# Substitutions in a nanobody modelled against a helix-turn-helix regulator

The starting design was a nanobody whose three CDR loops lay against a largely helical surface of its target, a helix-turn-helix transcriptional regulator from *Amycolatopsis*. All structures and outcomes described here were computed predictions, and none was measured in a laboratory.

Target sequence: MLRYIDEDRTGAARMNDEEARPFRALGDPVRWVVLRHLAAAPGEVGASELADVVTVGQPTLSYHLAVLREAGLIERRKEGRQHFHRIRPEAVAELAEFLEAGLLKGPTVDEQTTA

Starting nanobody: EVQLVESGGGLVQAGDSLRLSCTASGRTLSKNLNAWFRQAPGKEREFVSVINVEDGLTDYADSVRGRFSISADSAKNTVYLQMNSLKPEDTAVYYCAVVDPPSGTSYPHTGDADHWGQGTQVTVSS

Co-folded model of the target and the binder:
């Protein structure tokens, strides 16, 4: 979807808190390792498998998974006491489109003429 | 904005138990990593234990594993440290902290702490 759903010019020139949250979630080496593993997996990944690919302890991994989930980049399915995770590729695609529209297309939208 | 208030410290004998409490205001604990650190005289502040309050997962420094237990009551916005089988080596000022998650280590260091409490003294005599 595109290029942000708001007004093309306003959305691309500004980033509100909700739009910033996924970018803040990407800005962590542990969360990047988790996302890469989930993106490469053929399906859902259990929490114990994720614990094997990171160097941090379980409370820290659980924190990072919550950050990713609250940012909308992954989803969690509970089955009993087991938690399974998967990446949301459409959410990642929206971020790429946001960056492209806001930064790569340049400042042709709604800029102040004198500033 | 966040205030952390520790309580429960005191003077005890070796082998005794003690429970510390850390109550937060200004921010809920349920979305944070909360940790206990301690600082003995003449030493650097060191990690003791950490909890993810949201799901109750915990971790401990090797020196206290099996003797100390961290827990949380998110309704009271409070984290506890139950300290059993206390030794003179456990004598220290104990600090509660809200910590950012570490990225390259198993558990938090002092540099990961975003907010600190003022500390509570625990003294274990032989």
């Amino acid at each position: 979807m595109l290029r942000y759903i708001d007004e093309d010019r306003t959305g691309a020139a500004r980033m509100n808190d909700e739009e910033a949250r996924p970018f803040r979630a990407l800005g962590d080496p542990v969360r990047w390792v988790v996302l890469r593993h989930l993106a490469a997996a053929p399906g859902e990944v259990g929490a114990s498998e994720l614990a094997d690919v990171v160097t941090v302890g379980q409370p820290t991994l659980s924190y990072h998974l919550a950050v990713l989930r609250e940012a909308g980049l992954i989803e969690r399915r509970k089955e009993g006491r087991q938690h399974f995770h998967r990446i949301r590729p459409e959410a990642v695609a929206e971020l790429a489109e946001f960056l492209e529209a806001g930064l790569l297309k340049g400042p042709t939208v709604d800029e102040q003429t004198t500033a | 904005e966040v205030q952390l208030v520790e309580s429960g410290g005191g003077l005890v004998q070796a082998g005794d138990s003690l429970r510390l409490s850390c109550t937060a205001s200004g921010r809920t604990l349920s979305k944070n990593l909360n940790a206990w650190f301690r600082q003995a005289p003449g030493k650097e502040r060191e990690f003791v234990s950490v909890i993810n309050v949201e799901d109750g997962l915990t971790d401990y420094a090797d020196s206290v594993r099996g003797r100390f237990s961290i827990s949380a009551d998110s309704a009271k916005n409070t984290v506890y440290l139950q300290m059993n089988s206390l030794k003179p080596e456990d004598t220290a000022v104990y600090y509660c902290a809200v910590v950012d998650p570490p990225s390259g280590t198993s558990y938090p260091h002092t540099g990961d702490a975003d907010h600190w409490g003022q500390g509570t003294q625990v003294t274990v005599s032989s």

Residues were numbered sequentially along each chain, without an antibody numbering scheme. In CDR1, binder L33 rested against target P59, T60 and Y63. In CDR2, binder N52, L57 and D59 gathered around target P59, while binder N52 and D55 hydrogen-bonded to target S62. Binder E54 formed a salt bridge with target R69 but lay near the like charge of target E70. In CDR3, binder P101 met target Y63 and H64, binder P102 met target T60, and binder S106 made a backbone hydrogen bond with target G57.

Each step introduced substitutions into the template, the best design up to that point, and was judged against it.

## Step 1. Positions 31, 52, 55 and 106

The substitutions were K to G at position 31, N to M at 52, D to H at 55 and S to Y at 106. The predicted effect was strongly negative. The variant could not be placed reliably on the target. Replacing binder N52 and D55 removed the side chains that had hydrogen-bonded to target S62, a plausible cost, although the other substitutions may have contributed.

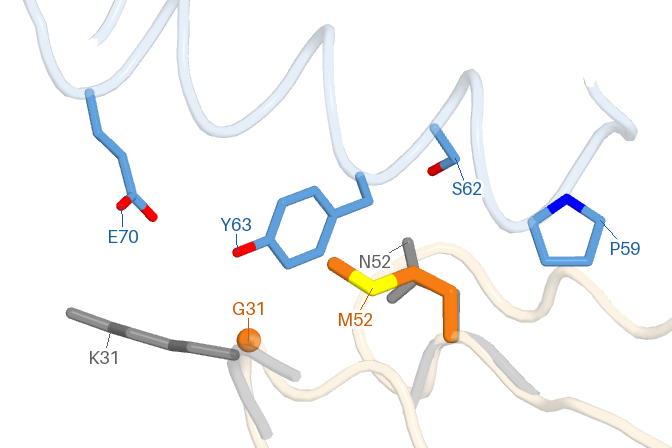
N to M at 52 and K to G at 31, overlaid on the template pose near target P59, S62, Y63 and E70, with old side chains gray, new ones orange and target residues blue. Only one of the repeated predictions is pictured each time, with dashes for its possible hydrogen bonds; the text counts only contacts that most of the models share.

## Step 2. Positions 52 and 102

Changing N to F at position 52 and P to Y at 102 had a positive predicted effect. Binder F52 gave up the asparagine's hydrogen bonds to target S62 and the P59 backbone, but spread across target P59, S62, Y63 and A66. This fairly nonpolar patch plausibly suited an aromatic ring. Binder Y102 only grazed target D28, while binder P101 moved from target H64 to T60, which P102 had covered. Binder G104 gained a backbone hydrogen bond to target T55, and binder E54 no longer crowded target E70. Both substitutions entered the template, their separate contributions unresolved.

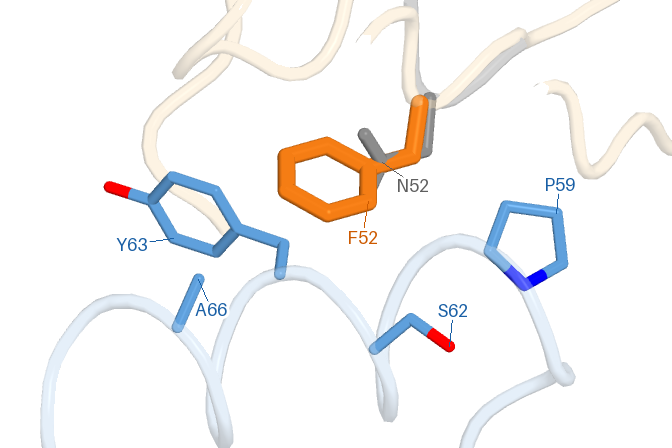
N to F at 52, with target P59, S62, Y63 and A66.

## Step 3. Positions 34, 58, 110 and 114

This step combined N to V at position 34, T to A at 58, T to V at 110 and D to L at 114. Its predicted effect was positive. Binder residue 58 brushed target P59 before and after, and the others made no lasting contact, so the interface did not explain the gain. All four were carried forward.

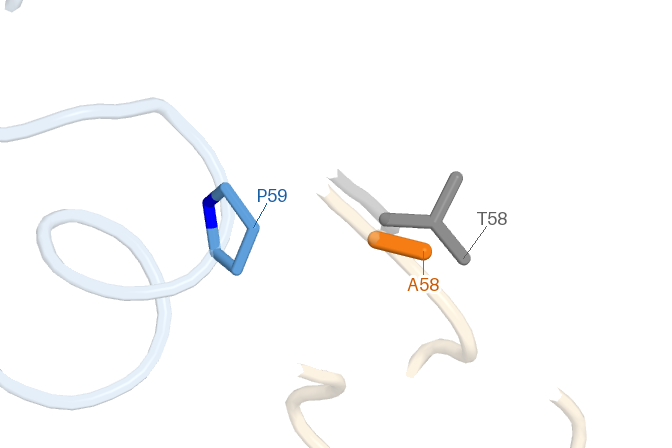
T to A at 58, beside target P59.

## Step 4. Positions 101 and 102

For P to V at position 101 with Y to D at 102, the predicted effect was strongly negative. Binder V101 kept contact with target T60 but lost Y63, although binder D100 gained a hydrogen bond to that tyrosine. Binder D102 remained at the edge of target D28, now bringing one acid near another. Charge repulsion, or the loss of proline's rigidity and packing, could have been responsible.

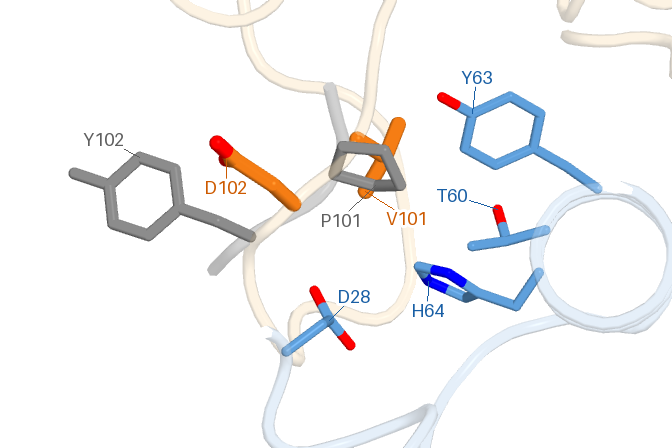
P to V at 101 and Y to D at 102, with target D28, T60, Y63 and H64.

## Step 5. Positions 31, 52, 57 and 113

The substitutions K to G at position 31, F to W at 52, L to V at 57 and A to V at 113 together had a large negative predicted effect. Binder K31 had by now formed a salt bridge with target E70, which glycine could not supply. Binder W52 covered the same residues as phenylalanine, V57 extended its contacts from target P59 to Q58 and S62, and position 113 stayed off the interface.

The pose also shifted. Binder D55 exchanged its hydrogen bond to target S62 for a salt bridge with R76, binder P101 left target T60, and binder G104 lost its bond to target T55. The missing lysine or the bulkier ring may have unsettled the arrangement.

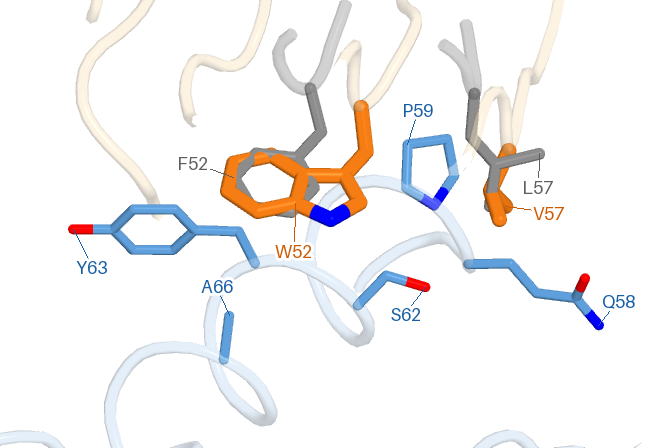
F to W at 52 and L to V at 57, with target Q58, P59, S62, Y63 and A66.

## Step 6. Positions 31 and 104

With K to Y at position 31 and G to F at 104, the predicted effect was positive. Binder Y31 replaced the salt bridge to target E70 with a hydrogen bond and laid its ring against A66 and E70. Binder F104 lost the glycine's backbone bond to target T55 and only skimmed V56 and T60.

Elsewhere, binder Y102 gained hydrogen bonds to target R31 and Y63, and binder E54 gained a salt bridge with target R76. These may have outweighed the lost contacts of binder L33 with target Y63 and binder P101 with target T60. The backbone bond to target G57 passed from binder S106 to T105. The pair of substitutions joined the template.

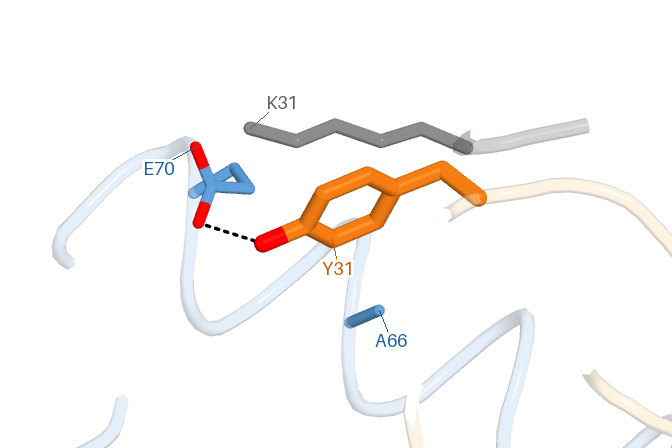
K to Y at 31, with target A66 and E70.

## Step 7. Positions 31, 33, 51 and 55

Here the substitutions were Y to F at position 31, L to G at 33, I to V at 51 and D to E at 55. The predicted effect was sharply negative. No dependable binding mode emerged. The variant lacked the hydroxyl that had bonded to target E70 and the leucine that had covered target P59 and T60, and the acid facing target S62 was longer. Binder I51 had been only marginally in contact with target P59.

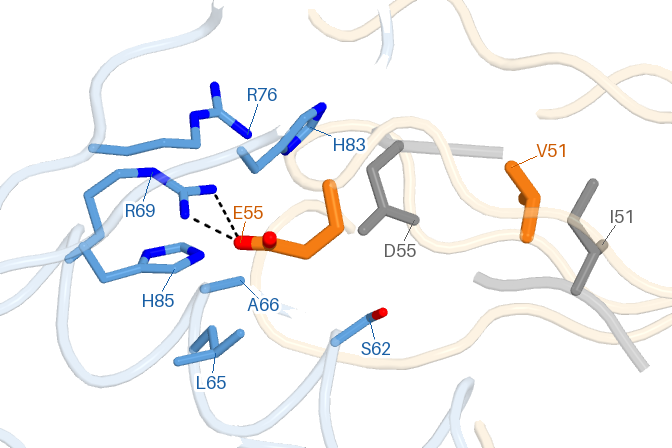
D to E at 55 and I to V at 51, with target residues including S62, R69, R76 and H83.

## Step 8. Positions 33, 54, 101 and 102

Substituting L to R at position 33, E to R at 54, P to G at 101 and Y to Q at 102 had a strongly negative predicted effect. The complex became uncertain. Reversing the charge of binder E54 would be expected to repel its former partners, target R69 and R76. The variant also put a charge where leucine had met target P59 and T60, and removed the CDR3 rings lying against target Y63.

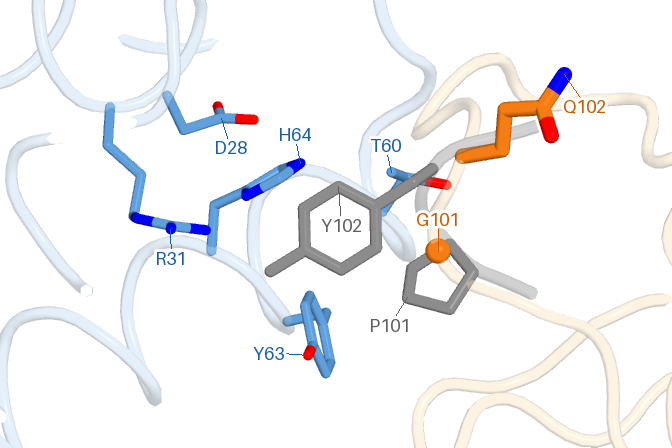
Y to Q at 102 and P to G at 101, overlaid on the template pose near target D28, R31, T60, Y63 and H64.

## Step 9. Positions 55 and 104

A large negative effect was predicted for D to S at position 55 with F to L at 104. The nanobody had no well-defined placement. Binder F104 had made little contact, so suspicion fell more on the loss of D55, the partner of target S62. Serine can hydrogen-bond but is shorter and uncharged. An effect of position 104 on loop shape could not be excluded.

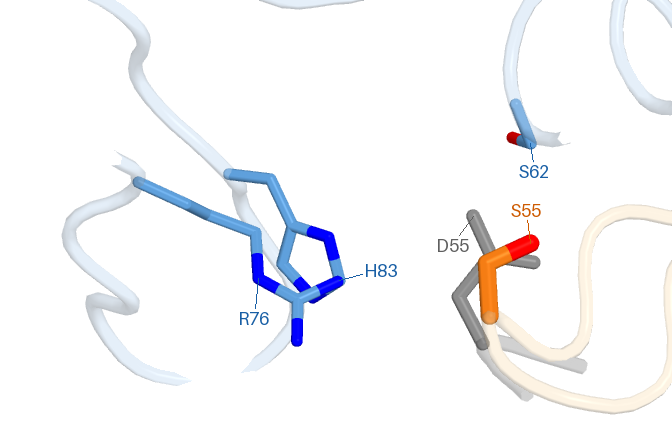
D to S at 55, overlaid on the template pose near target S62, R76 and H83.

## Step 10. Positions 52, 57, 104 and 105

This variant carried F to L at position 52, L to I at 57, F to V at 104 and T to I at 105. The predicted effect was heavily negative. Binder L52 kept target S62 and Y63 but no longer reached P59 or A66, and binder Y102 lost its hydrogen bond to target Y63. Binder I57 added target P59 and S62 to its contact with Q58, V104 stayed peripheral, and I105 preserved the backbone bond to target G57. Reduced coverage at 52 was one plausible cause.

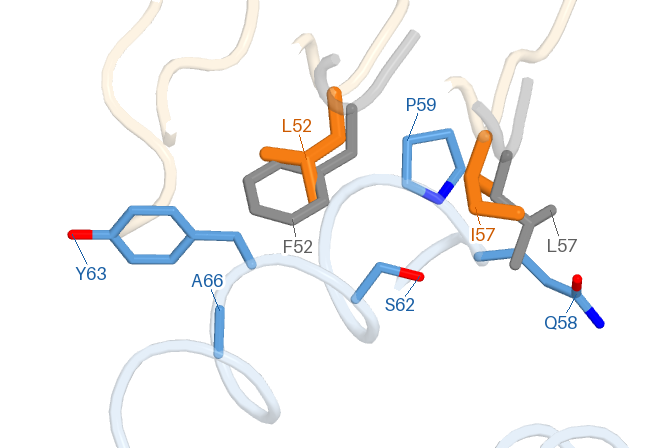
F to L at 52 and L to I at 57, with target Q58, P59, S62, Y63 and A66.

## Step 11. Positions 52, 54, 104 and 105

When F to Y at position 52 was combined with E to L at 54, F to W at 104 and T to S at 105, the predicted effect was strongly negative. No trustworthy pose was obtained. Leucine could not form the salt bridges with target R69 and R76, and the added hydroxyl at 52 may have been hard to bury. The CDR3 substitutions affected only marginal or backbone contacts.

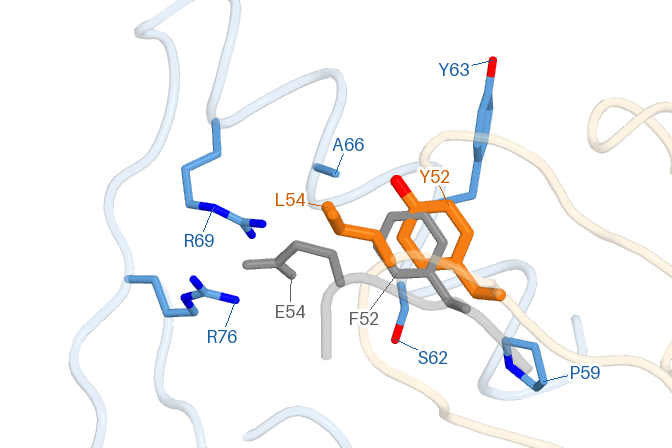
F to Y at 52 and E to L at 54, with target P59, S62, Y63, A66, R69 and R76.

## Step 12. Positions 51 and 55

Pairing I to V at position 51 with D to L at 55 gave a large negative predicted effect. The variant's placement was again unreliable. Leucine resembles aspartate in shape but has no side-chain group to bond with target S62. This seemed the likelier cause, though trimming binder I51 might have disturbed the support for CDR2.

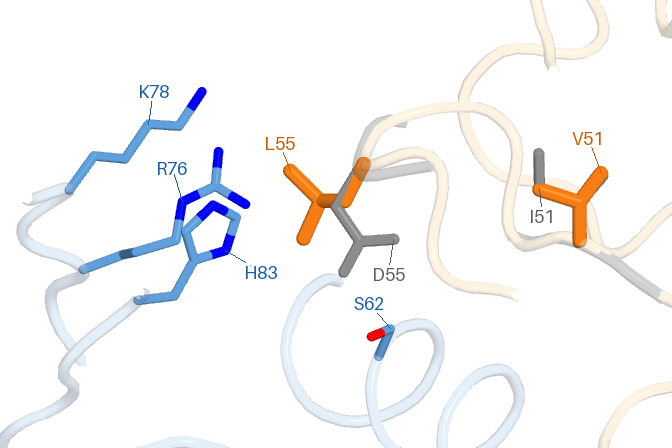
D to L at 55 and I to V at 51, overlaid on the template pose near target S62, R76, K78 and H83.

## Step 13. Position 59

The single substitution D to W at position 59 had a strongly negative predicted effect. Binder W59 lay against target P59, as the aspartate had, while binder L33 lost contact with target T60. The large ring thus found no new partner and may have nudged the neighbouring packing, although so modest a contact change did not fully explain the drop.

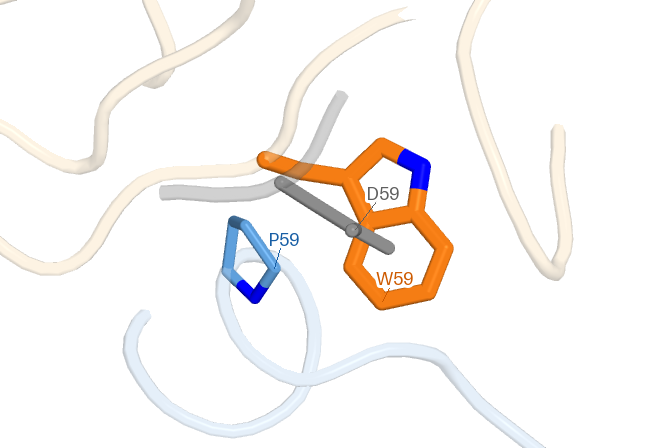
D to W at binder position 59, beside target P59.

## Step 14. Positions 52, 55, 101 and 106

The substitutions F to T at position 52, D to T at 55, P to W at 101 and S to T at 106 had a markedly negative predicted effect. The interface could not be modelled with confidence. Threonine was probably too small to cover the patch beneath binder F52, and the partners of target S62 and Y63 at positions 55 and 101 changed simultaneously. Binder S106 had only brushed target G57.

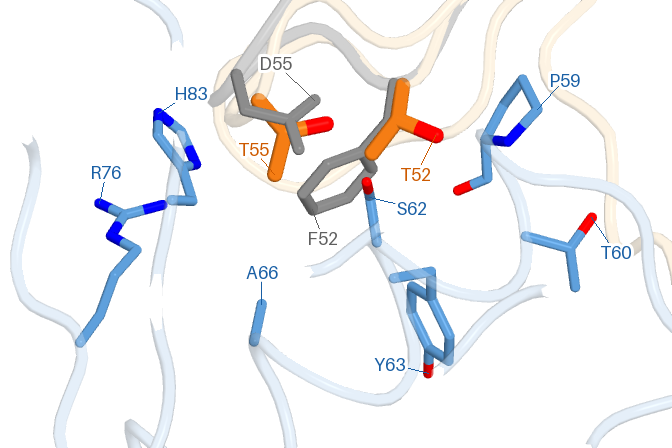
F to T at 52 and D to T at 55, overlaid on the template pose near target residues including P59, S62, Y63 and A66.

## Step 15. Positions 52 and 55

For F to L at position 52 with D to Q at 55, the predicted effect was strongly negative. The binding mode was left unresolved. Leucine had covered less of the target helix in step 10, and glutamine offered target S62 a longer, neutral partner. Either substitution could have mattered.

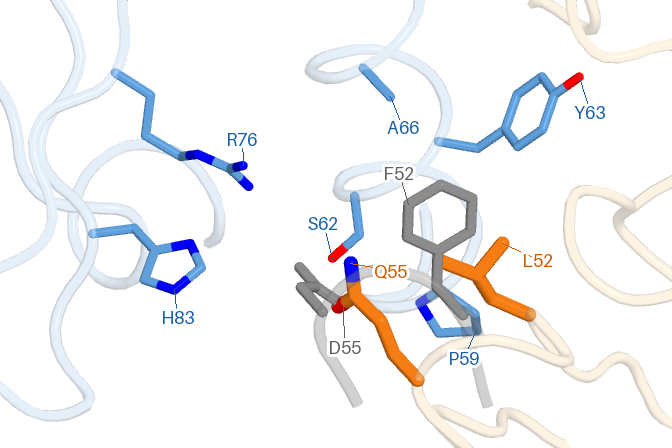
F to L at 52 and D to Q at 55, with target P59, S62, Y63, A66, R76 and H83.

## Step 16. Position 57

The single substitution L to V at position 57 had a positive predicted effect. Binder L57 had rested on target Q58, whereas V57 met both Q58 and P59. The compact side chain apparently fitted the start of the helix more closely, and it was kept. Its presence in step 5 suggested that the loss there arose from the accompanying substitutions or the earlier template.

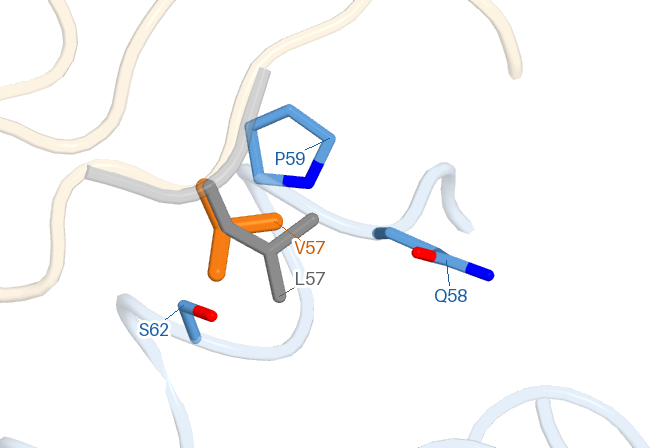
L to V at 57, with target Q58, P59 and S62.

## Step 17. Position 101

Changing P to W at position 101 had a large negative predicted effect. Binder P101 had sat against target Y63, and without it no convincing complex was found. Tryptophan may have been too bulky, or CDR3 may have depended on proline's constrained backbone. The latter reading also fitted the variants carrying valine or glycine here.

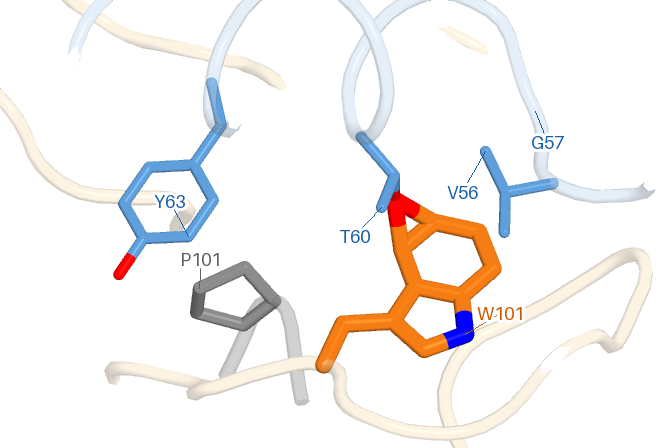
P to W at 101, with target V56, G57, T60 and Y63.

## The final design

The best design was the template produced by step 16. It was predicted to be far better than the start, with a confidently modelled interface, and it carried the new binder residues Y31, V34, F52, V57, A58, Y102, F104, V110 and L114.

Final nanobody: EVQLVESGGGLVQAGDSLRLSCTASGRTLSYNLVAWFRQAPGKEREFVSVIFVEDGVADYADSVRGRFSISADSAKNTVYLQMNSLKPEDTAVYYCAVVDPYSFTSYPHVGDALHWGQGTQVTVSS

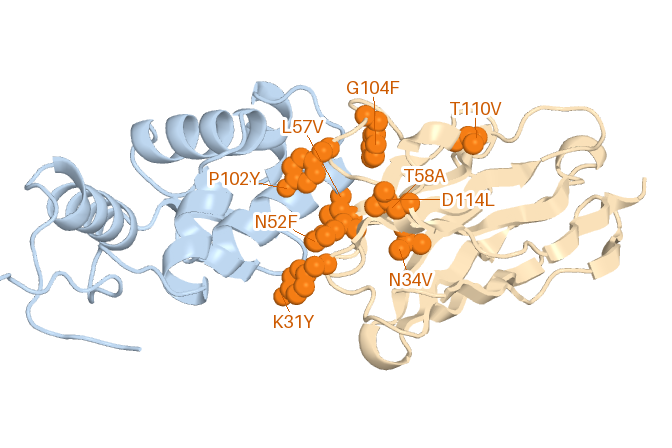
The final complex, with the target pale blue, the binder pale orange and side chains differing from the start as orange spheres.

## What the predictions favored

The predictions favored close, mostly nonpolar packing on the target helix from Q58 to A66. Binder F52 spanned target P59, S62, Y63 and A66, while binder L33, V50, V57 and D59 surrounded target P59. Single substitutions supported a compact valine at 57 and the retention of aspartate at 59 and proline at 101 over tryptophan.

Polar partners bordered this core. The favored arrangement had an acid at binder 54 facing target R69 and R76, aspartate at 55 bonding to target S62, tyrosine at 31 reaching target E70, and tyrosine at 102 engaging target R31, Y63 and H64. Binder T105 held target G57 through its backbone.

The predictions argued against extra bulk at binder positions 59 and 101. Every variant that replaced binder L33, F52, E54 or D55 also fared much worse, even with similar side chains. Those replacements always came with other substitutions, so the evidence favored preserving these residues as a set without establishing what each contributed.